Engineer: The target is a STAS domain-containing protein from Streptomyces.

Target sequence: MTERPESSVSTRHDTAADLSVTHRGPVPVVAAAGSLDADNVDELQTALADACASGAAADPSAPFGPRVRTVLDLSGLHFADSSVLHVLLESQRQHRATGKQLVVCGPFRPVVHRLFDVTGTAEFFDLSEDLETALSAAR

Starting nanobody, numbered sequentially: QVQLQESGGGLVQPGGSLRLSCAASGSITDNHIVGWYRQAPGKQREPVAISLDESAIAYAEPVKGRFTISRDNAQNKVYLQMNSLKPEDTAVYYCWLFDLEEETRSWGQGTQVTVSS

Backbone model:
Amino acid sequence: MTERPESSVSTRHDTAADLSVTHRGPVPVVAAAGSLDADNVDELQTALADACASGAAADPSAPFGPRVRTVLDLSGLHFADSSVLHVLLESQRQHRATGKQLVVCGPFRPVVHRLFDVTGTAEFFDLSEDLETALSAAR
Amino acid sequence: QVQLQESGGGLVQPGGSLRLSCAASGSITDNHIVGWYRQAPGKQREPVAISLDESAIAYAEPVKGRFTISRDNAQNKVYLQMNSLKPEDTAVYYCWLFDLEEETRSWGQGTQVTVSS
Repeated sequence: MTERPESSVSTRHDTAADLSVTHRGPVPVVAAAGSLDADNVDELQTALADACASGAAADPSAPFGPRVRTVLDLSGLHFADSSVLHVLLESQRQHRATGKQLVVCGPFRPVVHRLFDVTGTAEFFDLSEDLETALSAAR
Repeated sequence: QVQLQESGGGLVQPGGSLRLSCAASGSITDNHIVGWYRQAPGKQREPVAISLDESAIAYAEPVKGRFTISRDNAQNKVYLQMNSLKPEDTAVYYCWLFDLEEETRSWGQGTQVTVSS
């Protein structure tokens, strides 16, 4: 009897995306790898909302200093559909409502880069070419 | 290709309001991203507002709280309500549409908005 429950081990931990949250100094970094689509984007939305809530408060007395930010690192993402854009818009709205910034960084794989380009949404997000640029950007 | 035509621009005093309208030659649905861009003299075109559907909306920071994008699918129109206008809002405003299913991009001809005392 060799009935392994390998096909049912932990009910397919295959959400198609791996999310992790780390910190680089005071900056929360949410990294997403794998695939994001309508079946799993809610996990990303939750992670970004938590990062926004846990970050340092914006300082209204210093409006021209470096913005408090969350970085979303999509460099490990192989696939994304338009449901990701909805999450990004909502998260950006939430960050801006509290004086914070959401920065989305690559390097983007071609399919992810194309999502921003062909939909015409790239100019509505703060996109950076890589994590280090996203961490060092002012304003 | 969906054709877009803006209207409603004009001359207005600072603090005034205008409502821009964008008529589409075909149906506007939730498979269409719509938005507004503007271009001031001597500057690059910049984003103003975007709508992925009726609820997923974003605004550029300079217009947030003053401008509202909306869509009327029954009449195939997109609107931009512009309140508390400032001289810095002076530009040609362009309606914009992207069809997610056909992957095609359309721009309107533009309508001039001038905010001046």

Analyst: All structures and binding changes here are computed predictions, unconfirmed by measurement.

Engineer: What does R105A in the binder's CDR3 do?

Analyst: It ranks about level with the starting design, which stays the parent. Arg105 only grazes the target's Asp117 and Val118, and alanine makes no lasting contact, so there seems little to lose.

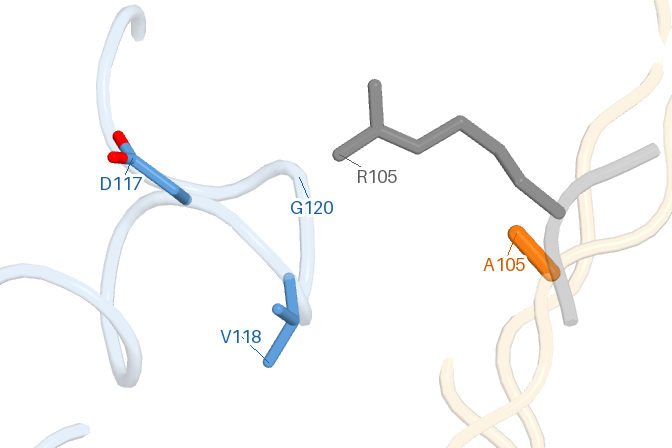
R105A near target Asp117, Val118 and Gly120, with the old side chain gray, the new one orange and target residues blue. Only one of the repeated predictions is pictured each time, with dashes for its possible hydrogen bonds; the text goes by what most predictions agree on, which may be fewer bonds.

Engineer: And L100S, in the same loop?

Analyst: The calculation has no clear preference, so the parent stays. Leu100 brushes the target's Thr119 and serine loses that touch, which apparently matters little in this design.

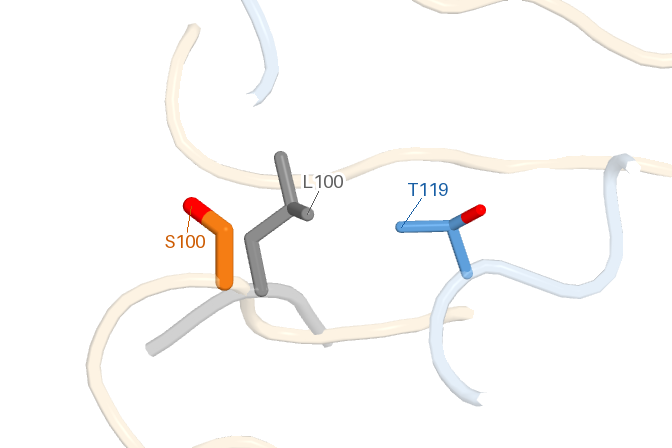
L100S beside target Thr119.

Engineer: What about I33V+I57T+F98N, one edit in each CDR?

Analyst: That ranks higher and becomes the parent. In CDR3, Phe98 lay against the target's Val118, whereas Asn98 hydrogen-bonds to the backbone of Val118 and Thr119. A small amide plausibly suits those exposed polar groups. In CDR1, Val33 rests on target Thr119 as isoleucine did, and in CDR2, position 57 still only skims target Leu89.

The binder's Leu100 and Glu103 also settle against target Thr119 and Val118, respectively, while its Trp96 leaves Thr119. This trial alone cannot divide the credit among the edits.

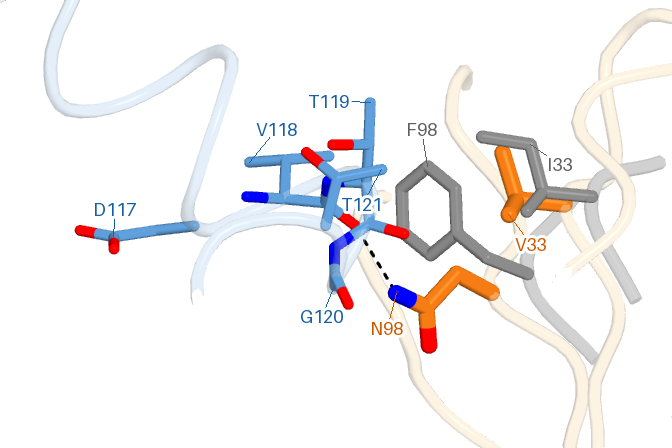
F98N and I33V with the target stretch from Asp117 to Thr121.

Engineer: How does D53N in CDR2 fare?

Analyst: It is a predicted loss and is dropped. Asp53 presses against the target's His86 and hydrogen-bonds to it, while asparagine hardly reaches it. The two are similar in size, so the carboxylate is probably the better partner for histidine.

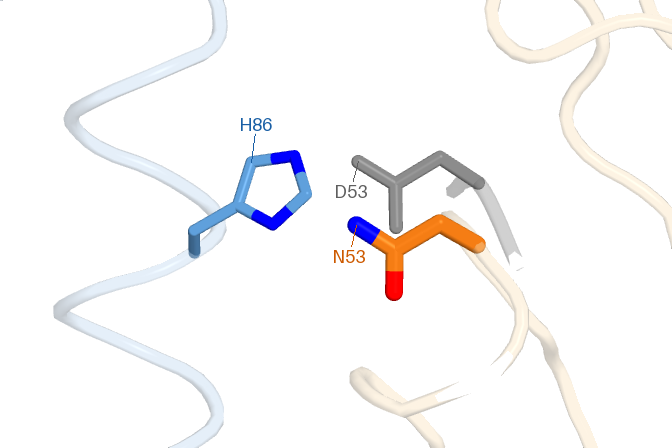
D53N beside target His86.

Engineer: And D53G at that position?

Analyst: This also ranks lower, so Asp53 stays. Glycine has no side chain to bond with target His86, which fits the same explanation. The binder's Ala56 picks up target Leu89, but its Val33 comes away from Thr119.

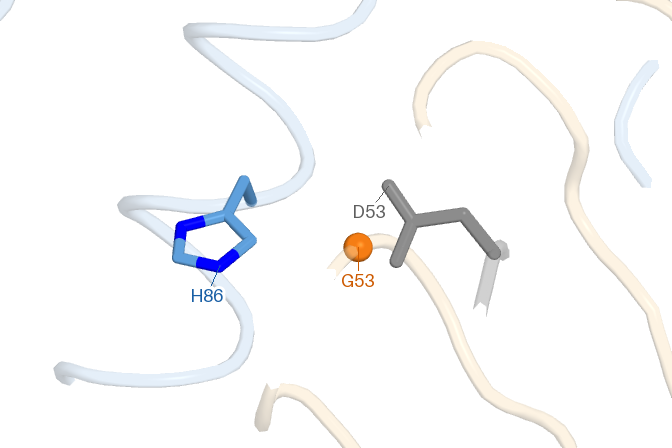
D53G beside target His86.

Engineer: What comes of T104R in CDR3?

Analyst: The ranking hardly moves, and the parent is kept. Neither threonine nor arginine holds a contact with the target. The neighboring binder Arg105 gains a hydrogen bond to the backbone of target Asp117, without evident benefit.

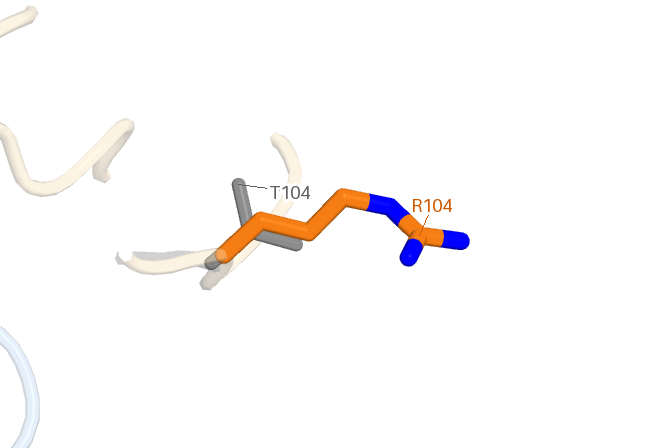
T104R, with no target residue near enough to draw.

Engineer: What does V33L do in CDR1?

Analyst: It is strongly disfavored by the calculation, so valine remains. Both side chains sit against target Thr119. The binder's Trp96 regains Thr119, but its framework Tyr37 loses a hydrogen bond to target Glu123. Leucine's shape may shift how the binder sits, at a cost elsewhere in the interface.

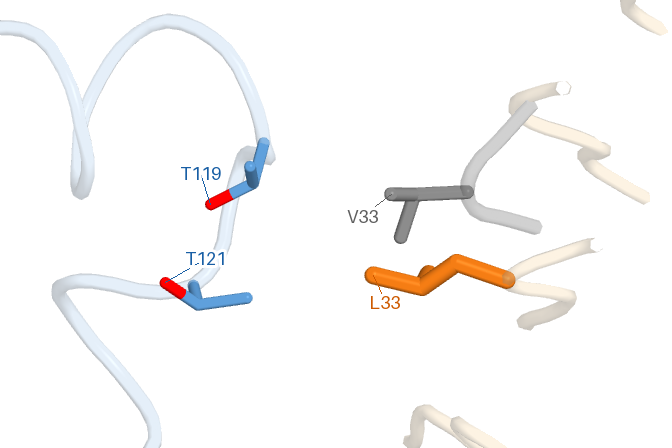
V33L with target Thr119 and Thr121.

Engineer: How about A56S+L100R+E103F, across CDR2 and CDR3?

Analyst: Together they give a large predicted loss and are discarded. Ser56 meets target His86 much as alanine did. Leu100 covered the target's Val118 and Thr119, whereas Arg100 merely brushes its Ser82. Phe103 lies against target Arg114 and Val118 but cannot form the salt bridge that Glu103 made with Arg114. Losing a nonpolar contact and a charge pair could explain the result, though their shares are unknown.

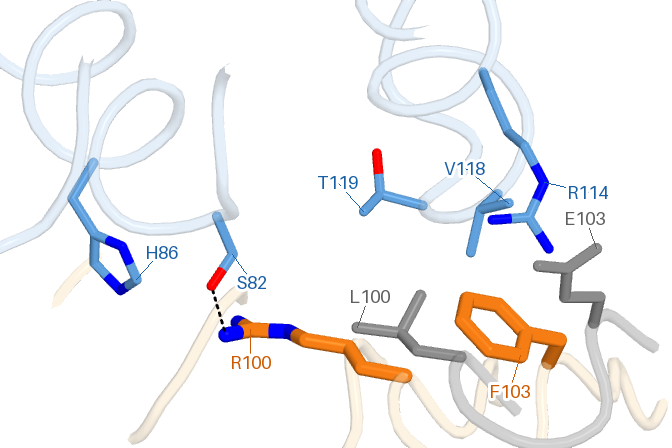
L100R and E103F with target Ser82, Arg114, Val118 and Thr119.

Engineer: And L52I+N98P+E103D, in the same two loops?

Analyst: It ranks about even with the parent, which stays. Ile52 keeps leucine's contacts with target Leu85, His86 and Leu89. Asp103 preserves the salt bridge to target Arg114, though it leaves Val118. Pro98 rests against target Val118 and Thr119 without asparagine's hydrogen bonds.

Elsewhere, binder Arg105 bonds to the backbone of target Asp117 and Val118, binder Trp96 returns to Thr119, and binder Glu61 loses a salt bridge with target Arg96. These changes may cancel, so no single edit can be called neutral.

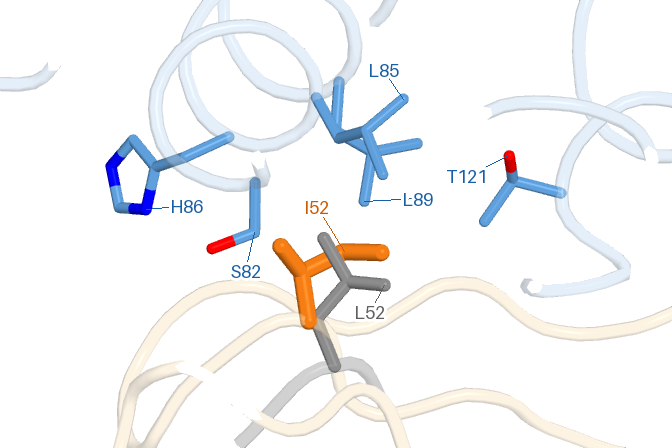
L52I with target Leu85, His86 and Leu89.

Engineer: What happens with I50M in CDR2?

Analyst: The calculation favors it, and it becomes the parent. Ile50 lay against the target's Thr121 and Phe124, and methionine keeps both while also reaching Leu89. Its longer, flexible chain probably spans this largely nonpolar patch better. The backbone of binder Tyr59 gains a hydrogen bond to target Arg96, while binder Asn98 trades its bond to Thr119 for simple packing.

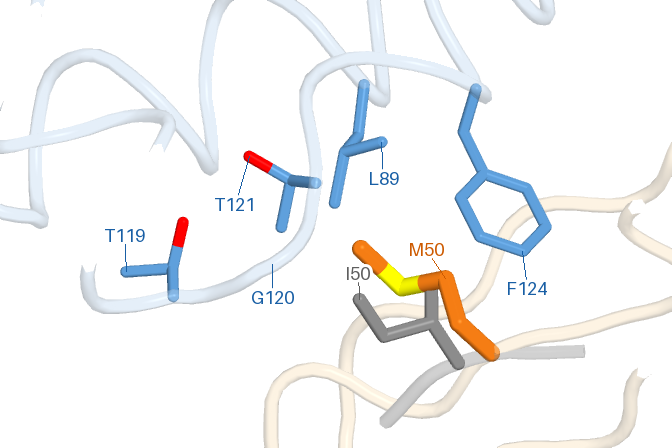
I50M with target Leu89, Thr121 and Phe124.

Engineer: What about V33I, restoring the starting residue?

Analyst: It ranks far lower, and Val33 stays. Either residue touches target Thr119, and binder Asn98 even regains its bond to that residue's backbone, so the contacts don't explain the drop. The trial does isolate one of the earlier combined edits: in this parent, a single extra carbon at position 33 is costly.

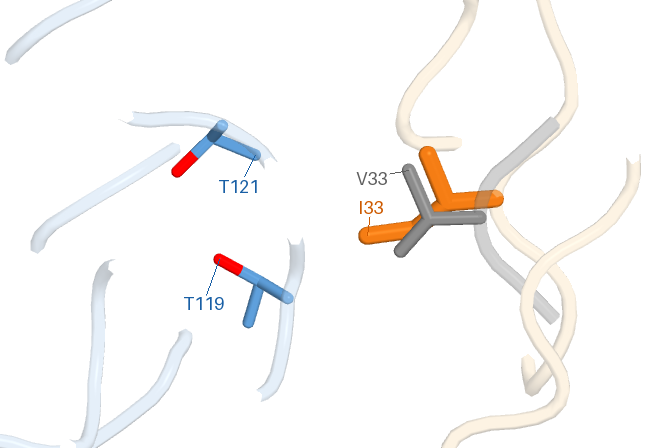
V33I with target Thr119 and Thr121.

Engineer: How does N98L in CDR3 fare?

Analyst: The predicted loss is large, so it is not kept. Leucine still touches target Thr119, but its hydrocarbon side chain cannot hydrogen-bond to the Val118 backbone, a likely cost. Binder Met50 also loses target Leu89 and Thr121, while binder Lys64 gains target Arg96.

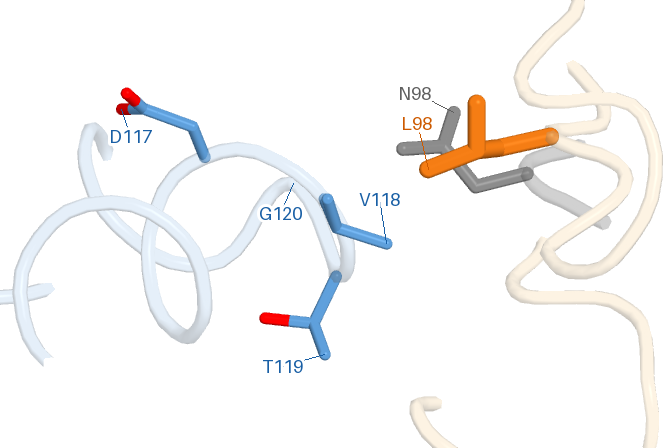
N98L with the target stretch from Asp117 to Gly120.

Engineer: And N98H?

Analyst: That too is strongly disfavored, leaving Asn98 in place. Histidine leans on target Val118 without the backbone bond or the Thr119 contact, and binder Glu61 comes off target Arg96. Polarity alone seems insufficient, perhaps because the ring cannot reproduce the geometry of the compact amide.

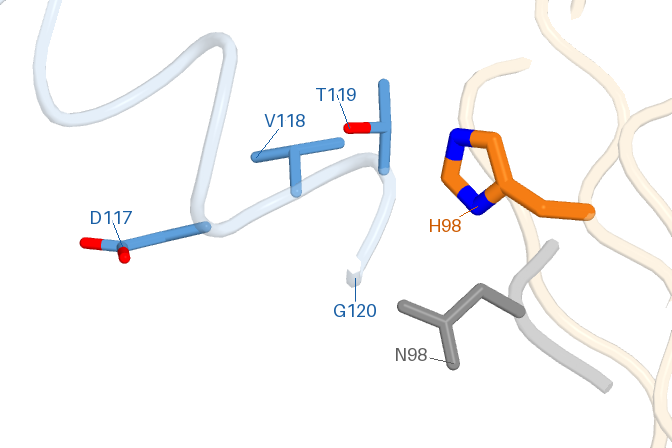
N98H with the target stretch from Asp117 to Gly120.

Engineer: What does A58G do in CDR2?

Analyst: It brings a predicted gain and is carried forward. Ala58 rested on target Phe124, whereas glycine only skims Phe124 and Leu89. In the binder's framework, however, Glu61 gains a salt bridge with target Arg67, and Lys64 settles against target Arg96. Removing the methyl may give this stretch the room or flexibility to approach those arginines.

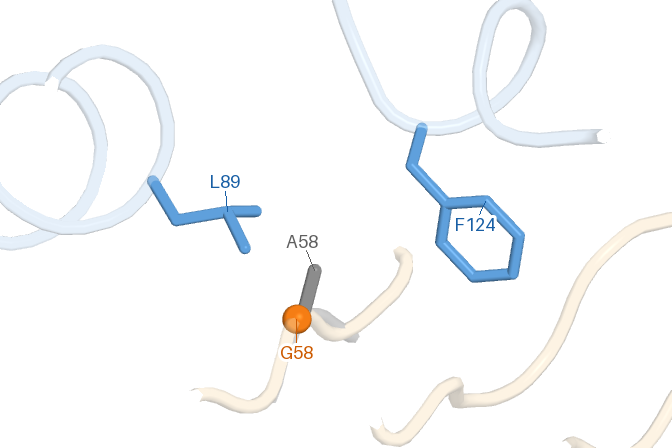
A58G with target Leu89 and Phe124.

Engineer: How about R105L in CDR3?

Analyst: It ranks far below the parent and is dropped. Arg105 only brushes target Gly120, and leucine has no stable contact. Binder Asn98 switches from packing against target Thr119 to bonding with its backbone. None of that explains so large a drop. Alanine was tolerated in the starting design, so the cause could be leucine itself or the changed surroundings.

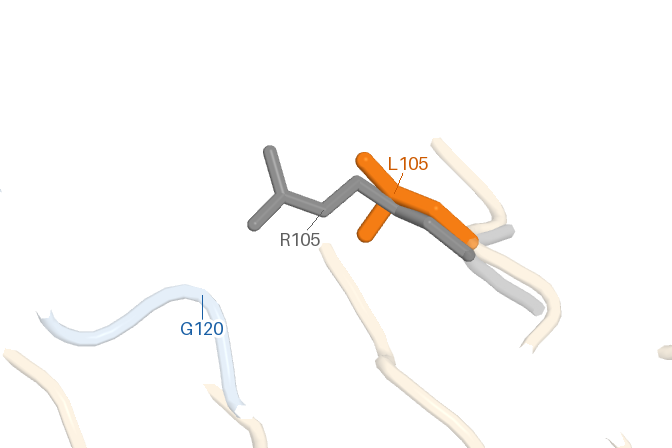
R105L near target Gly120.

Engineer: And L100I?

Analyst: There is no appreciable predicted change, and Leu100 stays. Isoleucine keeps the contact with target Thr119 but gives up Val118, suggesting some latitude in the shape of this nonpolar side chain.

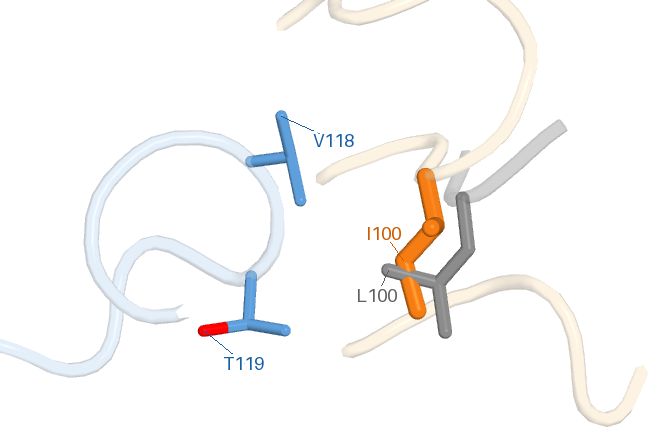
L100I with target Val118 and Thr119.

Engineer: What does N98L do now that the parent has Gly58?

Analyst: Again it is strongly disfavored and discarded. The bond to the target's Val118 backbone disappears, and this time binder Val33 loses Thr119 while Met50 holds its contacts. The missing bond is common to both leucine trials, making it the likelier cause.

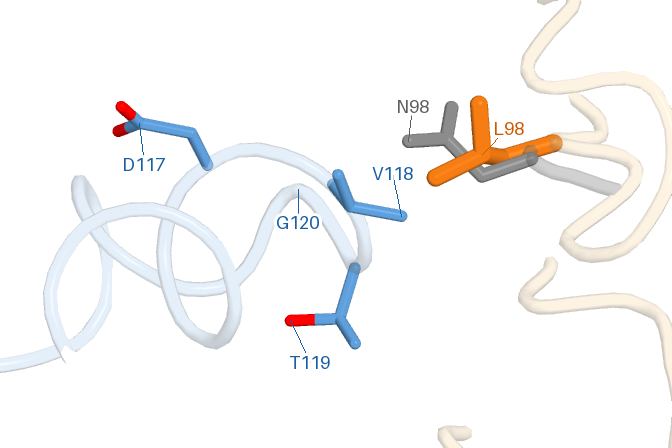
N98L with target Asp117, Val118, Thr119 and Gly120.

Engineer: What about V33Y in CDR1?

Analyst: It ranks lower, so valine is retained. Tyrosine keeps target Thr119 and adds Thr121, binder Met50 reaches target Phe125, and binder Asn98 bonds to the Thr119 backbone. These added contacts don't explain the loss. Tyrosine costs less than leucine or isoleucine did in their parents, so size alone doesn't either.

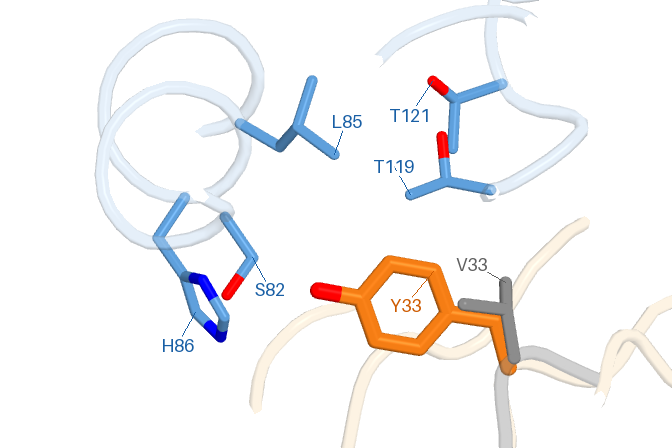
V33Y with target Ser82, Leu85, His86, Thr119 and Thr121.

Engineer: Which design is best overall?

Analyst: The one carrying I33V+I50M+I57T+A58G+F98N. It ranks far higher than the start, and its interface is predicted with confidence.

Final sequence: QVQLQESGGGLVQPGGSLRLSCAASGSITDNHVVGWYRQAPGKQREPVAMSLDESATGYAEPVKGRFTISRDNAQNKVYLQMNSLKPEDTAVYYCWLNDLEEETRSWGQGTQVTVSS

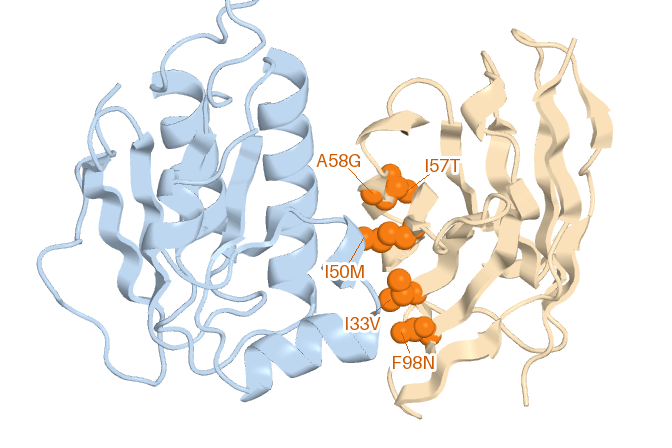
The final complex, with the target pale blue, the binder pale orange and side chains that differ from the start as orange spheres.

Engineer: What does this target want from a binder?

Analyst: Around the target's Val118 and Thr119, the predictions favor a small valine at binder position 33, an asparagine at 98 that bonds to the backbone, and a nonpolar residue at 100. Across the target's Leu85, Leu89 and Phe124, they favor hydrophobic cover from Met50 and Leu52, supported by Pro47 and Trp96, with glycine at 58.

The favored design also pairs binder Asp53 with target His86, Tyr37 with target Glu123, Glu61 with target Arg67, and Glu103 with target Arg114.

The predictions argue against leucine, isoleucine or tyrosine at 33, leucine or histidine at 98, asparagine or glycine at 53, leucine at 105, and the combination A56S+L100R+E103F. They appear to reward a side chain's particular fit more than added contact alone.